The binder covers a surface of short strands and loops on a Lar family restriction alleviation protein from Acutalibacter, where exposed phenylalanines and an isoleucine lie among arginines and aspartates. All structures and binding effects here are computed rather than measured, and may be mistaken.

The target sequence is: MVELKSCPFCGGKAVVKTSSNSVDHCGLFSQLHSVSCSKCGATTSKTYKSEFRRDIDGFHVIHDGYEEAATDWNRRATE

The starting antibody Fv is: VH: EVKLEESGGGLVQPGGSMKLSCVASGFTISDFVVNWVRQSPEKGLDWVAEILIEKFLYVTHYAESVKGRFTISRDDSKNSVYLQMNNLRPEDTGIYYCTPQYGLKFYWGQGTLVTVSA VL: DVVMTQTPLSLPVSLGDQASISCRSSQSLVYDDGTNSLHWFLQKPGQSPKLLIYKASNRYSGVPERFSGSGSGTDFTLKISRVEAEDLGVYFCSQRLYDSTTFGGGTKLEIK

The predicted pose of the binder on its target:
């Protein structure tokens, strides 16, 4: 799990916001991610998609949008 | 010791309501996707509903035969899962099992009997 | 919903016989990686169902080698090479490829 850097605007704690968009064709599930500051509400304008194949033995990651969202947040302009 | 205890079943008239409970001990249910499965001599095993874990925002899915009438829920702080059943029909009769699953690991309780009869 | 059809409904055997149980699905159960979302459970008398075979052909931990699963797509088979008394009970196939789980109607393996 990529650790989120502090908010570049207020120094507050960043959190990943996740919504489920459960579109199940052939066992696929998806989620959308963005990162926001828990104090001031600054957020990435872009959302990132995770995709999982579901089977009897659990959910298997096809694409990790959570890592992408965290990486995008951490690339914010150098202060 | 792993233990699942289903409760809340009984006799109910058609159109009635009933709430089933499933309490886990000896393991942490919050890691498990939980299903309700019912069994009757006439229909065999019949999947009813599932509730996912917090990572997947507790998304629920229902068998078409119960959609709109049944609601699955969980309270991970109480290590418990519930099934609210409304507008019950005779075809809902059966033994209801709570079946937590983590990977290939399935737990099954003893079940609780639901009888829907006039 | 995906419909799972098992045959036979009852399978009387003598101990030591080979047994074969068929499961057919109304839709293909193949994932995009070529594996199949078809699983077999055994419910022994007075017990809850237990996983026997997963993804068509993989034996679950502790399942004897006399159990084997085969098939792909819509047609699947469970075979027991030499039936023992502990194998008696009801066998169910199941699928979880789509947004619901469905079970076959069951096959009761019993003594002649």
């Amino acid at each position: 799990m990529v650790e989120l850097k502090s908010c570049p605007f207020c120094g507050g704690k960043a959190v990943v916001k996740t919504s489920s968009n459960s579109v199940d064709h052939c066992g696929l599930f998806s989620q959308l991610h963005s990162v926001s500051c828990s104090k001031c509400g600054a957020t990435t304008s872009k959302t990132y998609k995770s995709e999982f194949r579901r089977d009897i033995d659990g959910f298997h990651v096809i694409h990790d949008g959570y890592e992408e969202a965290a990486t995008d947040w951490n690339r914010r302009a150098t202060e | 010791e792993v233990k699942l205890e289903e409760s809340g079943g009984g006799l109910v008239q058609p159109g009635g309501s009933m709430k089933l409970s499933c309490v886990a001990s000896g393991f942490t249910i919050s890691d498990f996707v939980v299903n309700w499965v019912r069994q009757s001599p006439e229909k065999g095993l019949d999947w009813v509903a599932e509730i996912l874990i917090e990572k997947f925002l507790y998304v629920t899915h229902y068998a078409e035969s119960v959609k709109g009438r049944f609601t699955i829920s969980r309270d991970d702080s109480k290590n418990s899962v519930y099934l609210q059943m409304n507008n019950l029909r005779p075809e809902d009769t059966g033994i209801y099992y709570c079946t937590p699953q983590y990977g290939l690991k399935f737990y099954w309780g003893q079940g609780t009997l639901v009888t829907v009869s006039a | 919903d995906v419909v799972m059809t098992q045959t036979p409904l009852s399978l009387p055997v003598s101990l030591g016989d080979q047994a074969s149980i068929s499961c057919r699905s109304s839709q293909s159960l193949v994932y995009d990686d070529g594996t199949n979302s078809l699983h077999w459970f055994l419910q022994k008398p007075g017990q809850s169902p237990k996983l026997l075979i997963y993804k068509a052909s993989n034996r679950y931990s502790g399942v004897p080698e006399r159990f084997s699963g085969s098939g792909s797509g819509t047609d699947f088979t469970l075979k027991i090479s030499r039936v023992e008394a502990e194998d008696l009970g009801v066998y169910f196939c199941s699928q979880r490829l789509y947004d619901s789980t469905t079970f076959g109607g069951g096959t009761k393996l019993e003594i002649k």

Numbering is sequential along each chain. Binder residues are marked VH or VL, and unmarked residues are the target's. Each design is made from, and compared with, the best so far, called the template.

The first design combines VH G103H and VL D33Y. VH Gly103 grazes Ile56, Asp57 and Gly58, while VL Asp33 forms a salt bridge with Arg53. This variant is predicted to bind about as well as the template, which is kept. The histidine makes only glancing contact and the tyrosine none that lasts. The lost bridge may be dispensable, perhaps because VL Asp32 also pairs with Arg53.

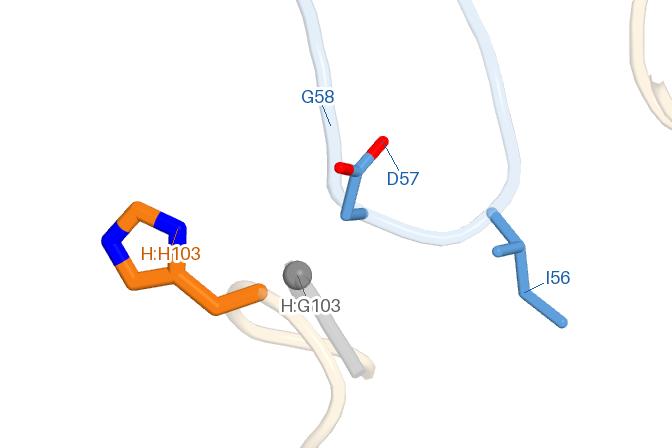
VH G103H beside Ile56, Asp57 and Gly58, with the old side chain gray, the new one orange and target residues blue. In every panel, a dashed line is a polar contact in that particular model; the text counts only contacts that most of the models share.

VH E50Q and VL D32Q turn two acids into amides. VH Glu50 pairs with Arg54, and VL Asp32 with Arg53. The predicted consequence is weakened binding. The variant cannot be placed reliably on the target, but neutral amides cannot form salt bridges, so either lost charge could be responsible.

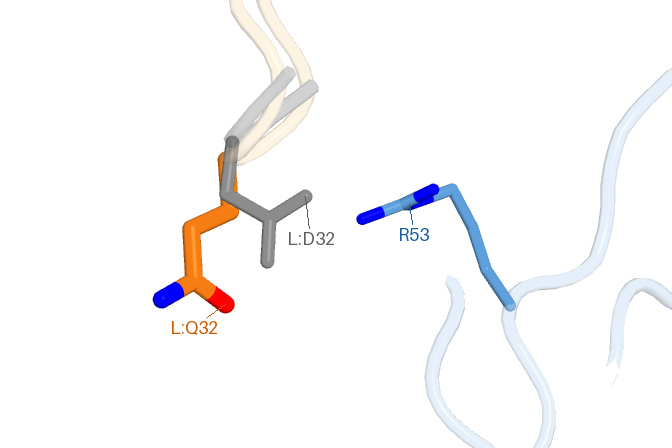
VL D32Q near Arg53, with the variant laid onto the earlier design's pose.

VH L57Y and VL H39I replace a leucine lying against Thr18 and Ser19 and a histidine lying against Ile56. In the model, the pair appears to impair binding. No dependable pose emerges, so contacts cannot explain the result.

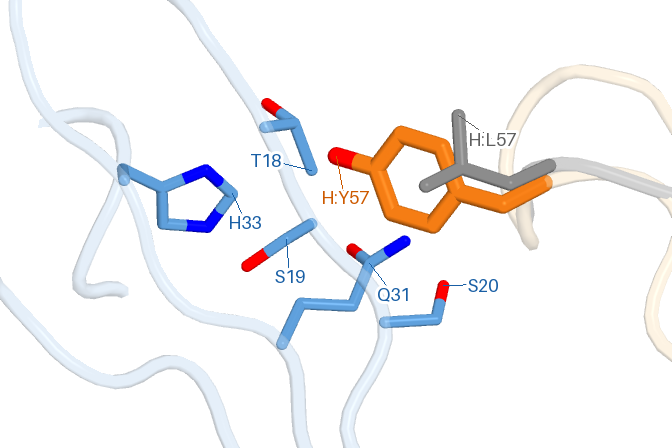
VH L57Y near Thr18, Ser19, Ser20, Gln31 and His33, with the variant laid onto the earlier design's pose.

VH L52V shortens a side chain that rests on Phe59, and VL S37Y enlarges one with no steady target contact. Predicted affinity after these replacements is reduced. The binding geometry is uncertain; valine may fall short of Phe59, or tyrosine may crowd the interface.

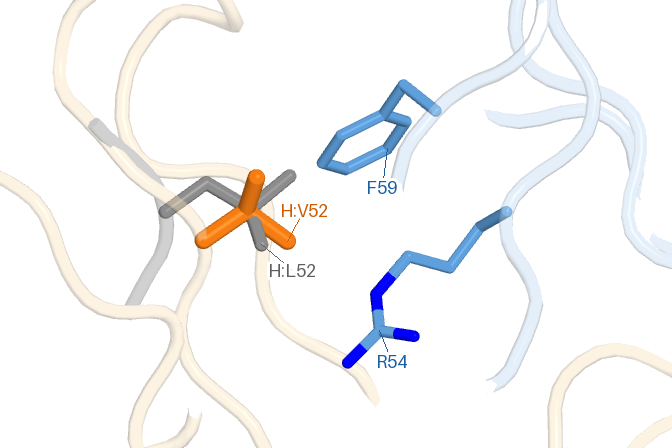
VH L52V with Arg54 and Phe59.

VH F56L comes with VH L104R. VH Phe56 sits against Gln31, Phe52 and Phe59, and VH Leu104 against Ile56 and Asp57. This binder is expected to underperform the template. The new leucine meets Phe29, Phe52 and Phe59, but the arginine only brushes Asp57, forming no salt bridge. Losing the aromatic ring or the nonpolar cover on Ile56 could account for the decline.

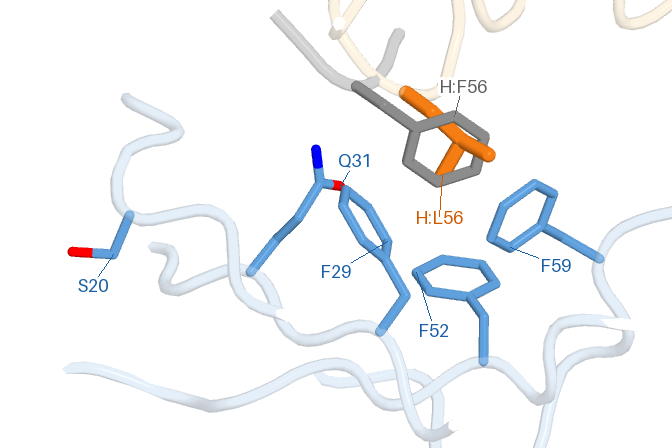
VH F56L among Ser20, Phe29, Gln31, Phe52 and Phe59.

VL D33Q removes the acid paired with Arg53, and VL Y98G removes a ring that skims Asp24 and Cys26. Together they are predicted to enhance affinity, and this design becomes the template. The glutamine has no stable contact, while the glycine lies lightly along Val23, Asp24, His25, Gly27 and Arg54. VL Ser37 and VL His39 gain hydrogen bonds to Asp55, although VL Lys55 loses its bridge there. Shedding the ring may let CDR-L3 settle against the target loop.

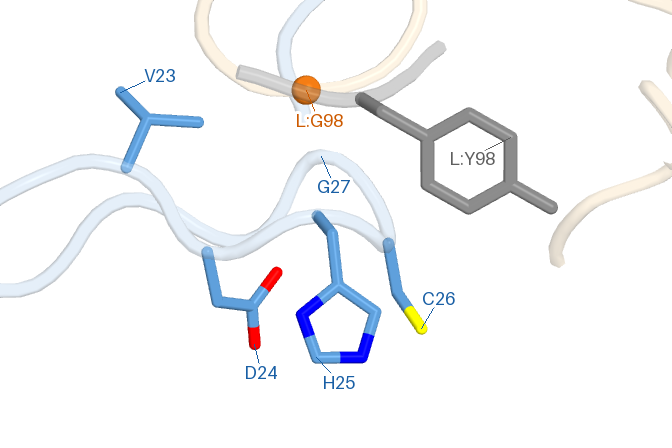
VL Y98G beside the target segment from Val23 to Gly27.

VH L57Q and VL Q33N alter a leucine now touching Thr18, Ser19 and Ser20, and a glutamine that stands free of the target. The variant is no different from the template in predicted binding and is not carried forward. VH Gln57 covers the same residues, and VL Asn33 reaches Arg53. The hydroxyl-rich strand seems to accept a polar neighbor as readily as leucine.

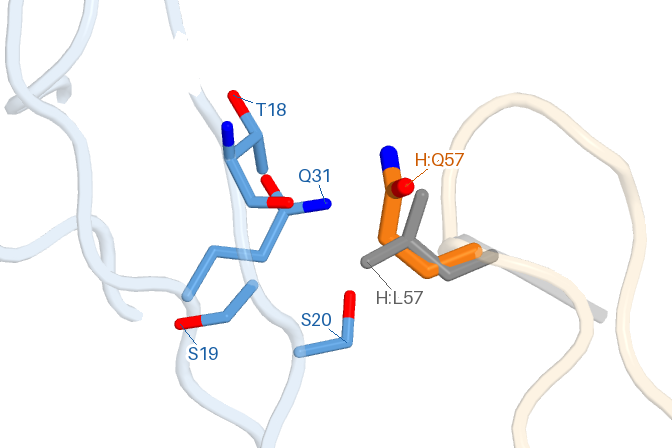
VH L57Q with Thr18, Ser19, Ser20 and Gln31.

VL T35D and VL D99P change a threonine without lasting contact and an aspartate at the fringe of Val23 and Asp24. The computed consequence is strengthened binding, and both enter the template. The proline nestles against Val23, VH His61 hydrogen-bonds to that residue's backbone, and VH Val59 meets Phe29. Since VL Asp35 lands near the like-charged Asp55, the proline is the likelier contributor: it stiffens the loop and removes an acid from beside Asp24. Neither replacement is tested alone.

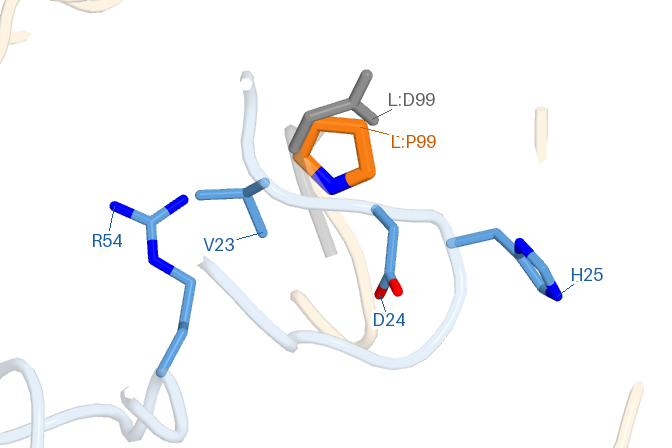
VL D99P with Val23, Asp24, His25 and Arg54.

VL Y31R is joined by VL Q33N. VL Tyr31 leans on Arg53 and Asp55 and hydrogen-bonds to the latter; VL Gln33 has no steady partner. The pair appears to improve modelled binding and is carried forward. The arginine keeps both neighbors, forms a salt bridge with Asp55 and hydrogen-bonds to the backbone of Cys26 and Arg54, while the asparagine rests on Arg53. A guanidinium group suits a site offering both a carboxylate and backbone carbonyls. It probably matters more, as VL Q33N brought no gain in its earlier pairing.

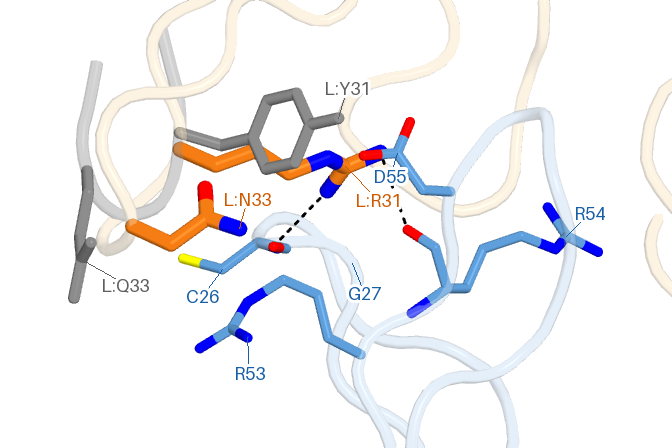
VL Y31R and VL Q33N with Cys26, Gly27, Arg53, Arg54 and Asp55.

VL N33P and VL G98Q replace the asparagine on Arg53 and the glycine lining the Val23 loop. Predicted affinity is sharply reduced. The proline leaves Arg53, the glutamine only grazes Asp24 and His25, and VH His61 loses hold of Val23. A side chain at VL position 98 may push the loop away, though proline could also distort CDR-L1.

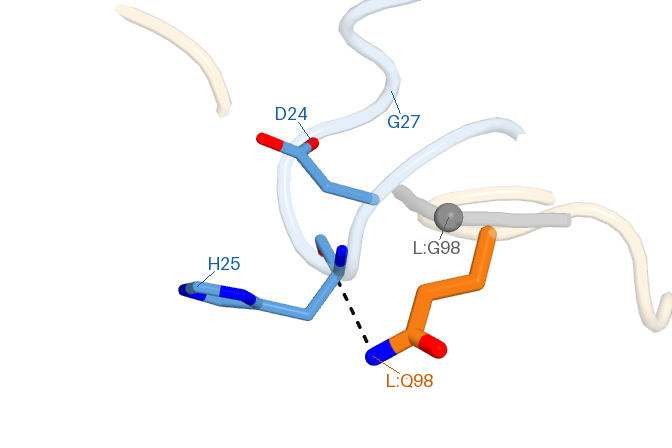
VL G98Q with Asp24, His25 and Gly27.

VL H39Y and VL L97I involve the histidine against Ile56 and a leucine whose backbone hydrogen-bonds to that of Gly27. This binder is predicted to fall far below the template. Both contacts survive, but VL Arg31 loses its bond to Cys26 and VL Lys55 no longer lies against Asp55. Added bulk or branching may disturb these neighbors, though such small shifts hardly explain so large a loss.

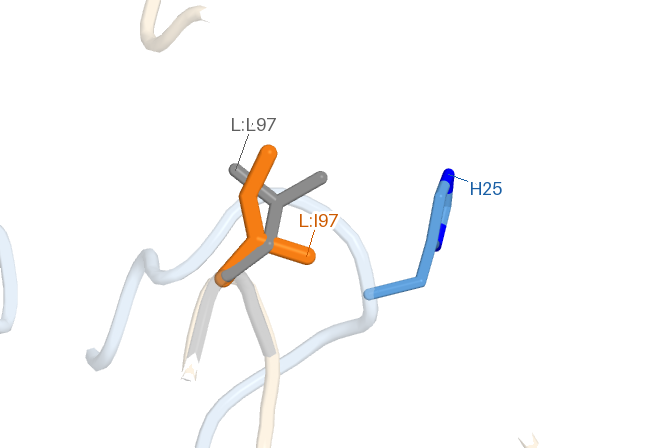
VL L97I near His25.

VH E50S and VH L52M change the acid paired with Arg54 and the leucine now against Phe29 and Phe59. They are predicted to reduce affinity greatly. The serine finds no steady partner, the methionine trades Phe29 for Arg54, and the bond from VH His61 to Val23 disappears. The missing salt bridge is a plausible cause, since it leaves Arg54 without its countercharge, close to VL Arg96.

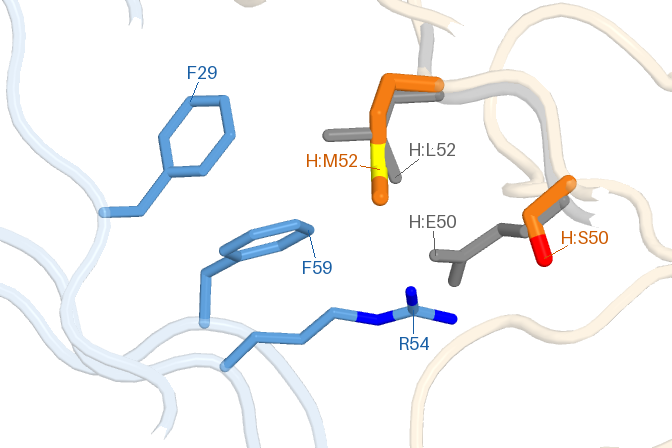
VH L52M and VH E50S with Phe29, Arg54 and Phe59.

VL D32S and VL D35N neutralize one aspartate paired with Arg53 and another near Asp55. The variant is computed to be about as strong a binder as the template, which stays. The serine hydrogen-bonds to Arg53, and the asparagine just brushes Asp55. Either neither charge matters much, or lost attraction and relieved repulsion cancel.

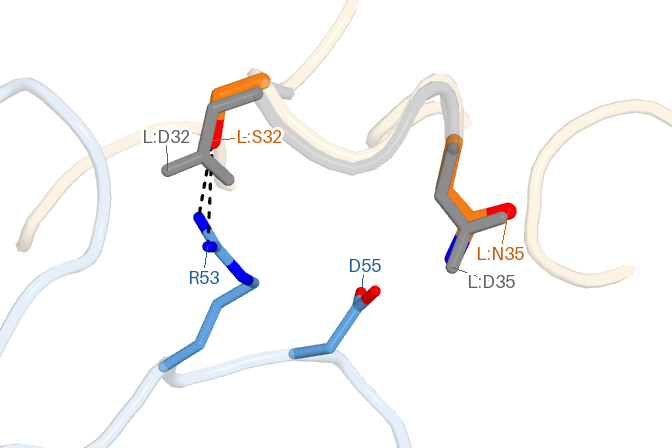
VL D32S and VL D35N with Arg53 and Asp55.

VL D32Y and VL G98D again replace the acid at Arg53 and the glycine along the Val23 loop. The expected consequence is weakened binding. The tyrosine lies on Arg53, and the aspartate contacts Val23 and Gly27 and pairs with Arg54, but VL Arg31 loses its packing and its bridge to Asp55. The new ion pair seems a poor exchange for the old.

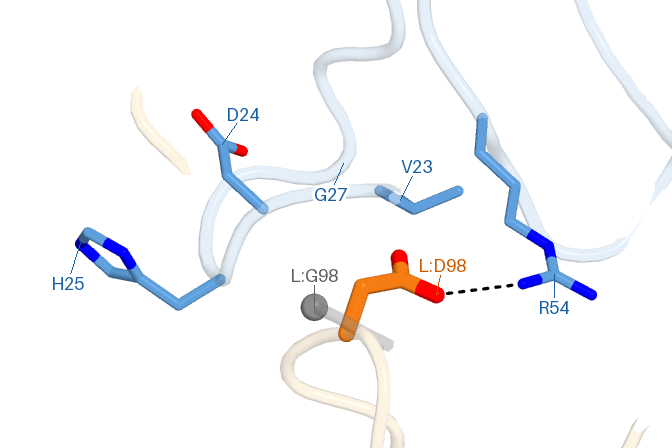
VL G98D with Val23, Asp24, His25, Gly27 and Arg54.

VH L57Q and VL D32S now come together, replacing the leucine along Thr18, Ser19 and Ser20 and the partner of Arg53. They appear to have no real effect on predicted binding, and the template is unchanged. The glutamine keeps Thr18 and Ser20, while the serine makes no lasting contact. With VL Asp35 still present, this suggests that the bridge to Arg53 is expendable.

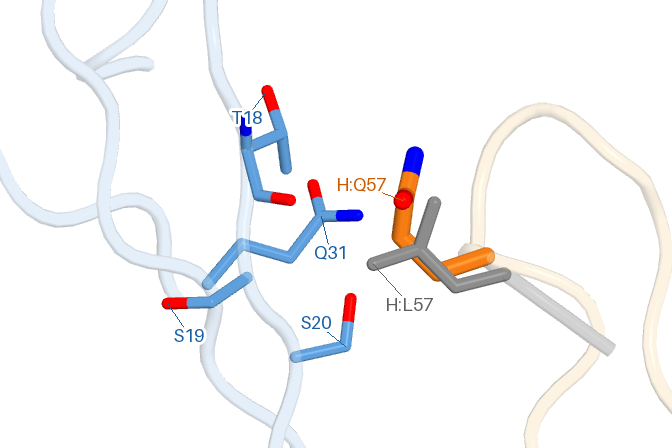
VH L57Q beside Thr18, Ser19, Ser20 and Gln31.

VH G103S and VL R31D replace the glycine skirting Ile56 and Asp57 and the arginine engaging Cys26, Arg53, Arg54 and Asp55. Modelled affinity is reduced. The serine's contacts stay light, while the aspartate retains only a faint touch on Arg53. Histidine was tolerated earlier at VH position 103, so the charge reversal beside Asp55 is the likelier cause.

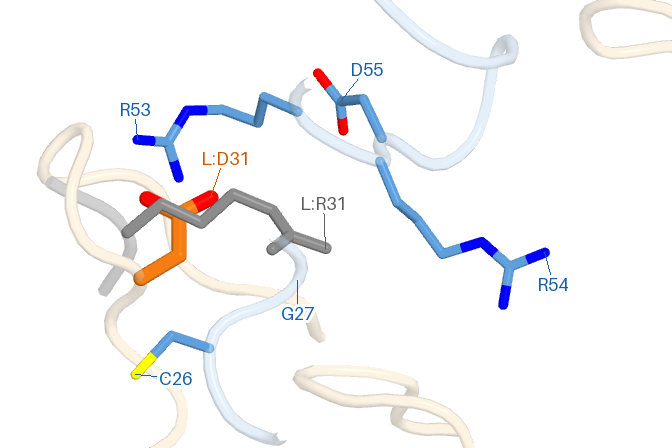
VL R31D with Cys26, Gly27, Arg53, Arg54 and Asp55.

VH E50W and VH L104R replace the partner of Arg54 and the leucine over Ile56 and Asp57. The binder is predicted to underperform the template by a wide margin. It has no trustworthy pose, but the result agrees with earlier losses in designs that altered either position.

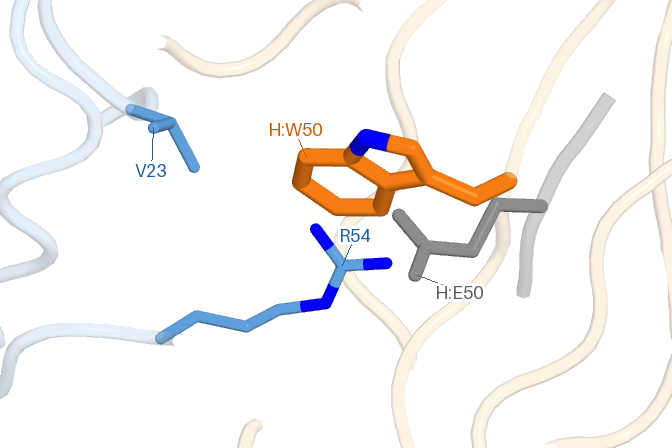
VH E50W with Val23 and Arg54.

VH L57F and VL N33E change the leucine along Thr18, Ser19 and Ser20 and the asparagine on Arg53. The pair is predicted to reduce affinity severely. The glutamate gains a salt bridge to Arg53, but the phenylalanine leaves the serines for His33 and Tyr66, keeping Thr18, and contacts with Ser22 and Val23 are lost. The ring may shift the binder's seating, which would fit the earlier decline with tyrosine here.

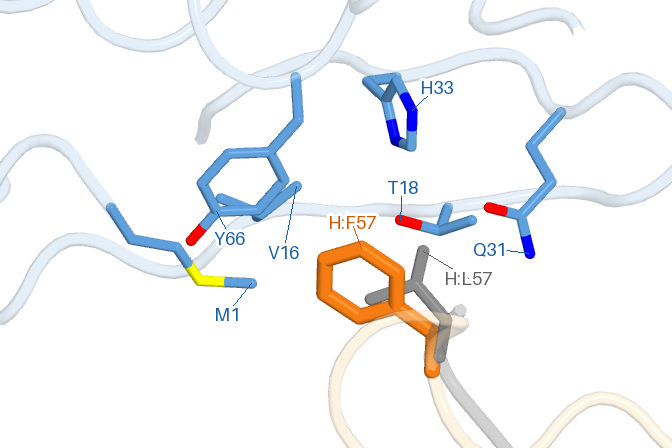
VH L57F with Met1, Val16, Thr18, Gln31, His33 and Tyr66, the old binder laid onto the new pose.

The best design overall carries VL Y31R, D33N, T35D, Y98G and D99P, with VH unchanged. It is predicted to bind far better than the starting Fv, and its modelled interface is moderately confident.

Its sequence is: VH: EVKLEESGGGLVQPGGSMKLSCVASGFTISDFVVNWVRQSPEKGLDWVAEILIEKFLYVTHYAESVKGRFTISRDDSKNSVYLQMNNLRPEDTGIYYCTPQYGLKFYWGQGTLVTVSA VL: DVVMTQTPLSLPVSLGDQASISCRSSQSLVRDNGDNSLHWFLQKPGQSPKLLIYKASNRYSGVPERFSGSGSGTDFTLKISRVEAEDLGVYFCSQRLGPSTTFGGGTKLEIK

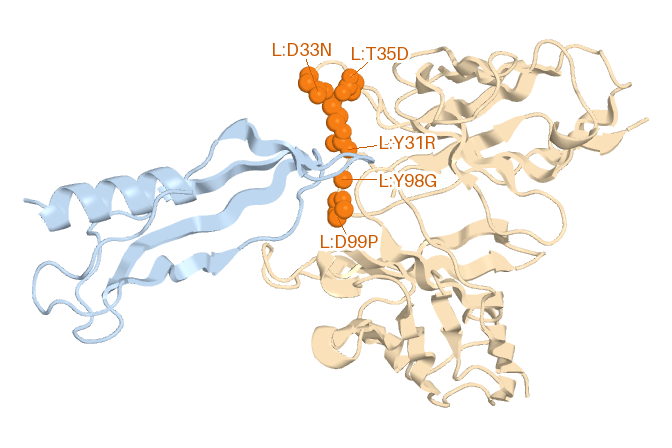
The final complex, with the target pale blue, the binder pale orange and side chains that differ from the start as orange spheres.

Because the replacements came in pairs, preferences at single positions are inferences. The predictions favor an acid at VH position 50 for Arg54, and an arginine at VL position 31 for Asp55 and the nearby backbone, with VL Lys55 also bridging Asp55 and Asp57. They favor keeping VH Leu52 and VH Phe56 against Phe29, Phe52 and Phe59, and VH Leu104, VH Phe106 and VL His39 around Ile56. Along the loop from Val23 to Gly27, the preferred VL residues are Leu97, Gly98 and Pro99, offering a backbone hydrogen bond, room and a nonpolar contact.

Arg53 seems less demanding, accepting serine at VL position 32 and a neutral amide at VL position 33, and VH position 57 takes leucine or glutamine. The predictions argue against an aromatic ring at VH position 57, arginine at VH position 104, a side chain at VL position 98, an acid at VL position 31, and giving up VH Glu50.